Q: The target is a nucleotide-diphospho-sugar transferase domain-containing protein from Cyanophyceae.

Target sequence: MSLRGVLYCAIESPAYLEAAVVSAFALRQLEPELPITLITDLPLPISALRQQGIMVKPVEIPNQWRSPGGFASRLVKTSLPEFSDFEQTLYLDADVLPILPIHAIWSYLEADDLVMKPDVQAQIGQCDHIDEHEKQYTLKHCPPDTPHYNAGVMLWRRTPSTTALFQAWKAEWQVFRQHDQLAFVRALQTHPIPIVALPDFYNFPAHLLTATEIERNEVRLLHCLKGFVRVGRFRAIAERLMPESTERALSVLQQAA

Starting minibinder sequence: MSELSKKMKRKADEIIEEKKDKLSKADLLKEVLTAMMVFYDSFNEDEKDVYDRLYDEYEEEKS

A: Every structure and outcome here is a model's prediction, not a measurement.

Q: Binder Y51, in helix 3, hydrogen-bonds to the backbone of target L44 and rests against target I46. Would the design bind better or worse after Y51→F?

A: Much worse, by prediction, so the starting design stays. The mutant has no reliable placement on the target. Phenylalanine keeps the ring but lacks the hydroxyl, suggesting that the backbone hydrogen bond is an anchor.

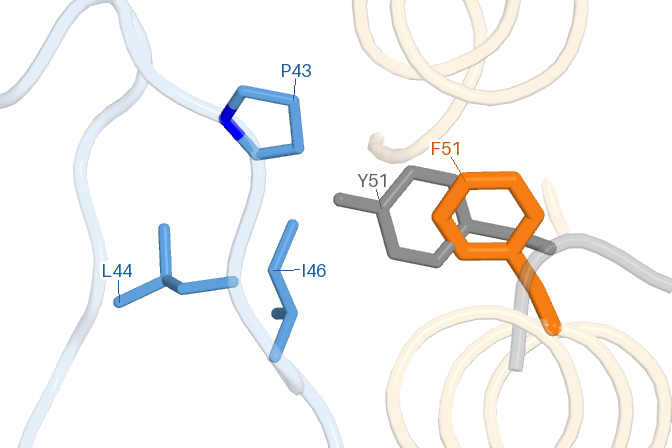
Y51→F is overlaid on the earlier pose, with the old side chain gray, the new one orange and target P43, L44 and I46 blue. Dashes in these pictures mark polar contacts in a single prediction; the discussion ignores those that don't recur across predictions.

Q: Binder V38, in helix 2, only grazes target P58, V59 and E60. Does V38→L make a weaker binder?

A: Not weaker; it is predicted to be stronger, and L38 is carried forward. Leucine lies against all three residues, its extra carbon probably helping it reach this spot where a target strand runs into a loop.

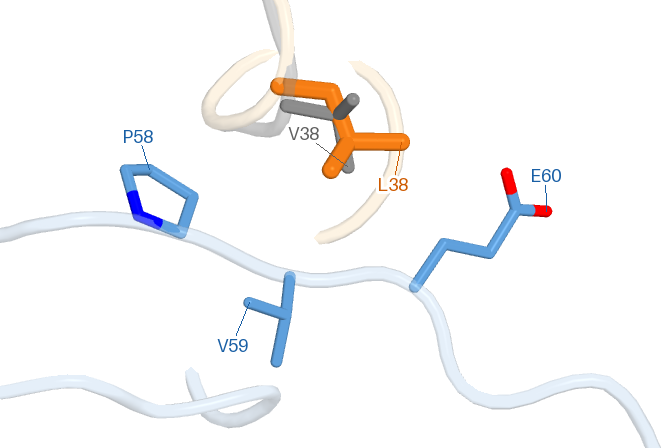
V38→L is shown beside target P58, V59 and E60.

Q: Binder D56, in helix 3, hydrogen-bonds to target Q254. Does D56→Y make binding less effective?

A: No, more effective in the prediction, making this the best design so far. Tyrosine contacts target P45, Q254, Q255 and A256 and hydrogen-bonds to the backbone of target V252. Bridging two stretches of the target likely outweighs two losses: binder Y40's contact with target R50, and binder D52's hydrogen bond to target S47.

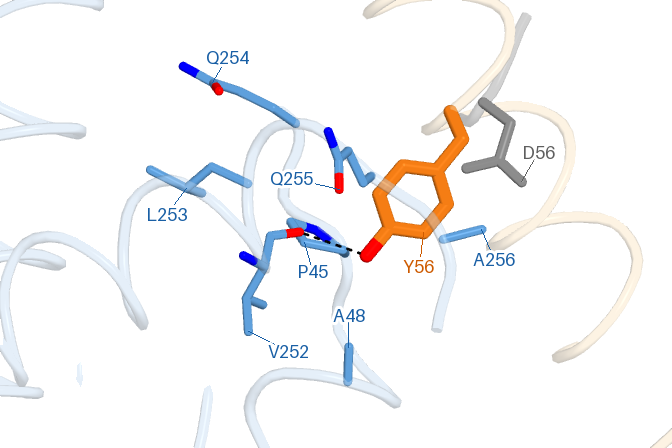
D56→Y is shown with target P45, A48 and V252 through A256.

Q: Binder L33, in helix 2, sits against P43 in a target loop. Does L33→Y improve the fit?

A: No, predicted binding worsens sharply, and L33 stays. Tyrosine still touches target P43, but binder M37 no longer does, although binder Y40 and D52 gain contacts. The larger ring may disturb the packing around the proline.

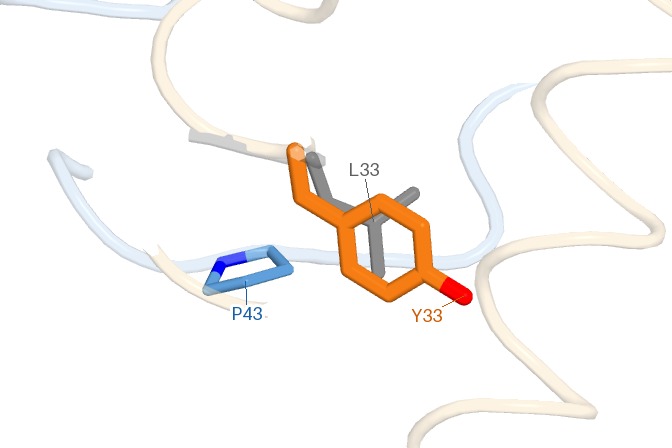
L33→Y is shown next to target P43.

Q: Binder Y40, in helix 2, touches target I46 and hydrogen-bonds to the backbone of target S47. Binder E59, in helix 3, leans on target L253. Does Y40→F/E59→M hurt binding?

A: No, computed binding is essentially unchanged, and the pair is not adopted. F40 contacts target I46, S47 and R50, M59 just brushes target L253 and Q254, and binder Y58 leaves target P43. The ring's wider contact may offset the lost hydrogen bond.

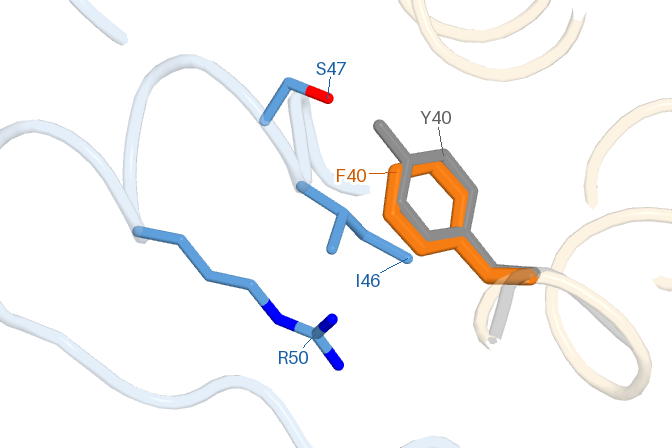
Y40→F is shown with target I46, S47 and R50.

Q: Binder L38 covers target P58, V59 and E60, while binder Y40 meets target I46 and S47. Is binding better or worse after L38→A/Y40→F?

A: Neither; it is expected to be similar, so the best design so far stands. Alanine reaches only target E60, and F40 again contacts target I46, S47 and R50. Binder D52 gains contacts with target P45 and I46, while binder K48 nears the like-charged target R50. Gains and losses may cancel.

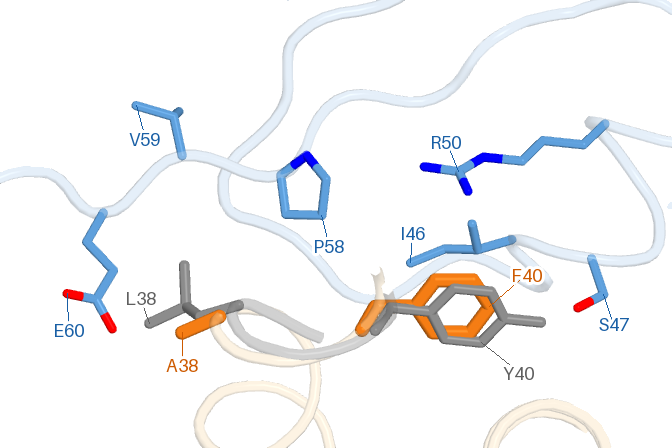
L38→A/Y40→F is shown with target I46, S47, R50 and P58 through E60.

Q: Binder L33 touches target P43, and binder E59 touches target L253. Does L33→Y/E59→W weaken the binder?

A: Yes, it is predicted to be far weaker, and both changes are dropped. No dependable bound arrangement emerges. L33→Y is very damaging alone and could account for this, leaving the tryptophan's effect unknown.

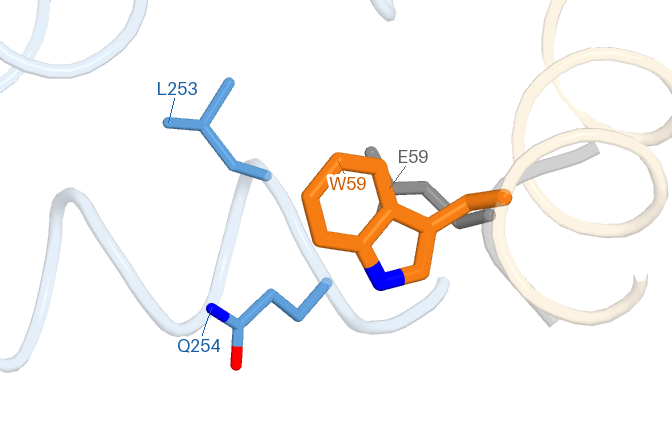
E59→W is shown near target L253 and Q254.

Q: Binder T34, in helix 2, skims target D41 and P43, and binder D52, in helix 3, skims target P45, I46 and S47. Does T34→D/D52→E render the binder less effective?

A: Yes, far less effective by prediction, so neither is kept. The mutant cannot be placed with confidence. A new carboxylate near target D41 might be repelled, but the changes are not separated, and such light contacts explain little.

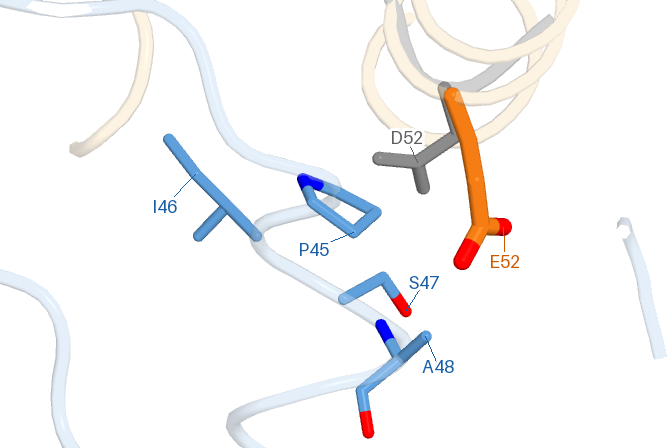
D52→E is overlaid on the earlier pose beside target P45 through A48.

Q: Binder A12, in helix 1, has no consistent target contact, and binder E59 rests on target L253. Does A12→V/E59→M improve the interface?

A: Yes, modelled binding improves, and both changes are carried forward. V12 also lacks steady contact, and M59 only brushes target L253 and Q254. Elsewhere, binder K11 gains a salt bridge to target E60, and binder D52 regains its hydrogen bond to target S47. Valine might adjust how helix 1 sits, but neither change appears alone, so neither can take the credit.

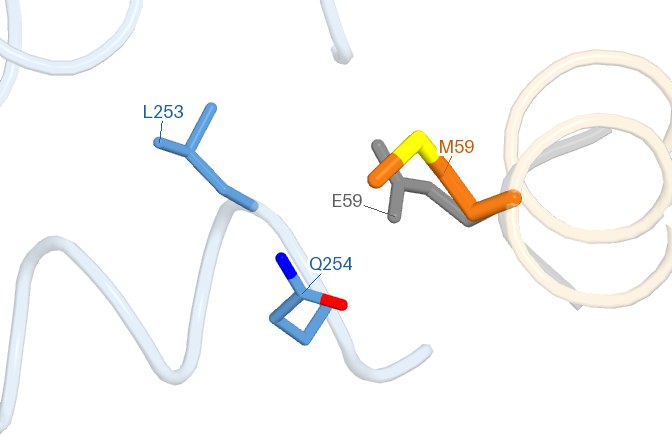
E59→M is shown near target L253 and Q254.

Q: Binder D41, in helix 2, forms a salt bridge with target R50. Does D41→T hurt binding?

A: Yes, it hurts predicted binding, so the aspartate stays. Threonine makes no lasting target contact, and binder Y40 loses its hydrogen bond to the backbone of target S47. Removing the charge that pairs with the arginine is the likely cause.

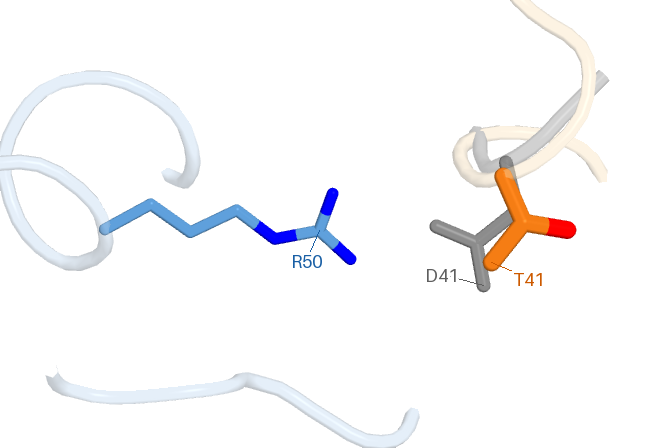
D41→T is shown with target R50.

Q: Binder M37, in helix 2, nestles against target L42, P43 and P58. Would binding be better or worse after M37→Y?

A: Much worse, the prediction says, and M37 is retained. Tyrosine touches target T40, D41, L42, I46, V56 and P58, but both this position and binder Y58 lose target P43. A rigid ring probably fits less well here than flexible methionine, despite its wider reach.

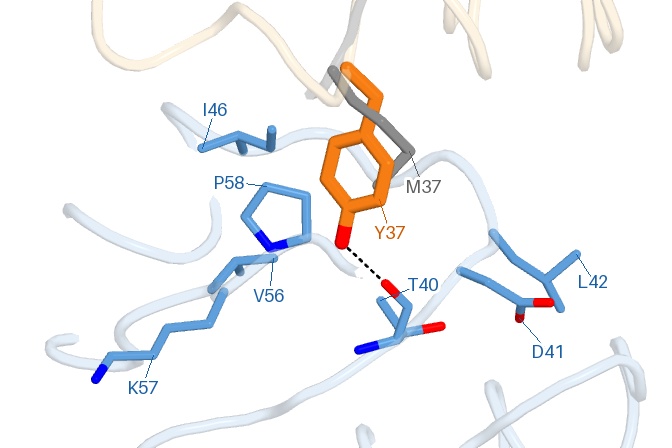
M37→Y is shown among target T40, D41, L42, I46 and V56 through P58.

Q: In helix 3, binder Y55 lies along target P43 through P45, and binder Y56 against target P45 and Q254 through A256. Y55 hydrogen-bonds to the target backbone at L253, and Y56 at V252 and Q255. Does Y55→L/Y56→W make a weaker binder?

A: Yes, weaker as modelled, so both tyrosines stay. L55 keeps the loop contacts and adds target A256, while W56 touches only target A257. Binder T34 and M59 gain contacts, but binder M37 loses target P43 and binder D52 loses its bond to target S47. Losing the tyrosines' backbone hydrogen bonds plausibly matters, though the blame cannot be divided.

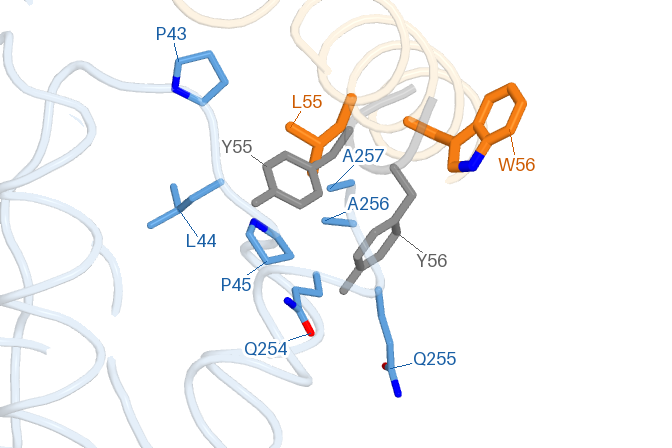
Y55→L/Y56→W is shown with target P43 through P45 and Q254 through A257.

Q: Binder D41 pairs with target R50, and binder Y58, in helix 3, touches target P43. Does D41→Q/Y58→M make binding less effective?

A: Yes, predicted binding falls steeply, and the pair is discarded. No convincing complex emerges. Glutamine, like threonine, cannot form the salt bridge, which probably contributes, but losing the ring of Y58 may matter too.

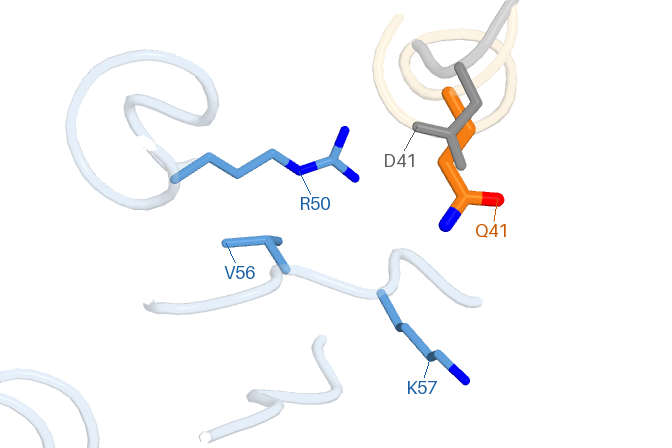
D41→Q is overlaid on the earlier pose near target R50, V56 and K57.

Q: Binder K30, in helix 2, also lies against target P43. Does K30→Q improve complementarity?

A: No, computed binding is far worse, and K30 remains. The mutant's position on the target is uncertain. Lysine's long hydrocarbon stem may suit the proline, but that contact hardly explains so large an effect.

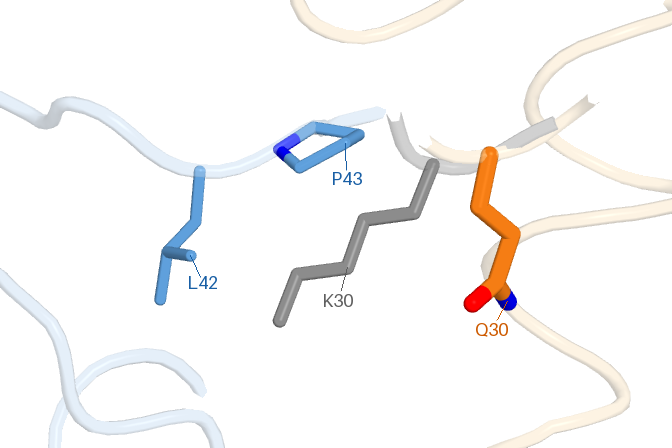
K30→Q is overlaid on the earlier pose beside target L42 and P43.

Q: Binder Y51 still hydrogen-bonds to the backbone of target L44 and touches target I46. Does Y51→I hurt binding?

A: Yes, severely in the prediction, so Y51 stays. The mutant finds no trustworthy binding position. Isoleucine, like phenylalanine, is hydrophobic but has no hydroxyl, again pointing to the backbone hydrogen bond.

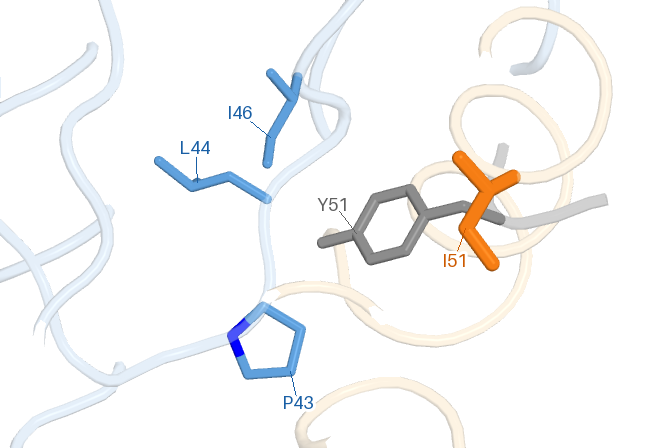
Y51→I is overlaid on the earlier pose beside target P43, L44 and I46.

Q: Which design is best overall?

A: The one carrying A12→V/V38→L/D56→Y/E59→M, which has a confidently modelled interface and is predicted to bind far better than the start.

Its sequence: MSELSKKMKRKVDEIIEEKKDKLSKADLLKEVLTAMMLFYDSFNEDEKDVYDRLYYEYMEEKS

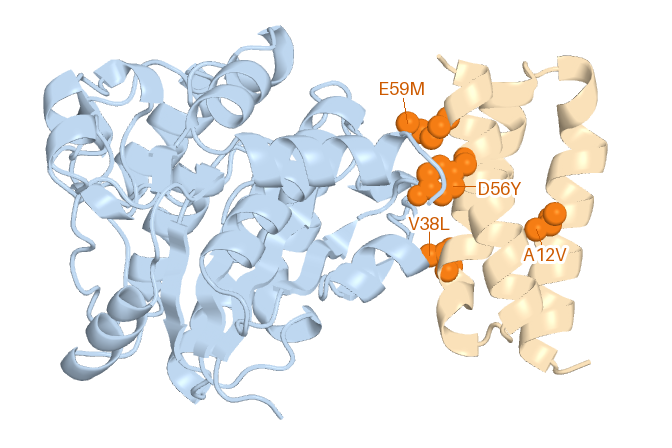
The whole final complex is shown with the target pale blue, the binder pale orange and the changed side chains as orange spheres.

Q: What does this target want from a binder?

A: The predictions favor close nonpolar packing around target P43, supplied by binder K30, L33, M37, Y55 and Y58. They also favor tyrosines at binder positions 51, 55 and 56, which combine ring packing with hydrogen bonds to the target backbone. Binder position 41 appears to need a negative charge facing target R50. Leucine suits binder position 38 better than valine, near where binder K11 pairs with target E60. Binder position 40 accepts phenylalanine in the pairs tried, including one with alanine at 38.

On the binder, the predictions argue against tyrosine at 33 or 37, glutamine at 30, a neutral residue at 41 and losing the hydroxyl at 51, as well as the pairs T34→D/D52→E and Y55→L/Y56→W. Added bulk seems to help where it reaches unused target surface, and to hurt where it disturbs the packing around target P43.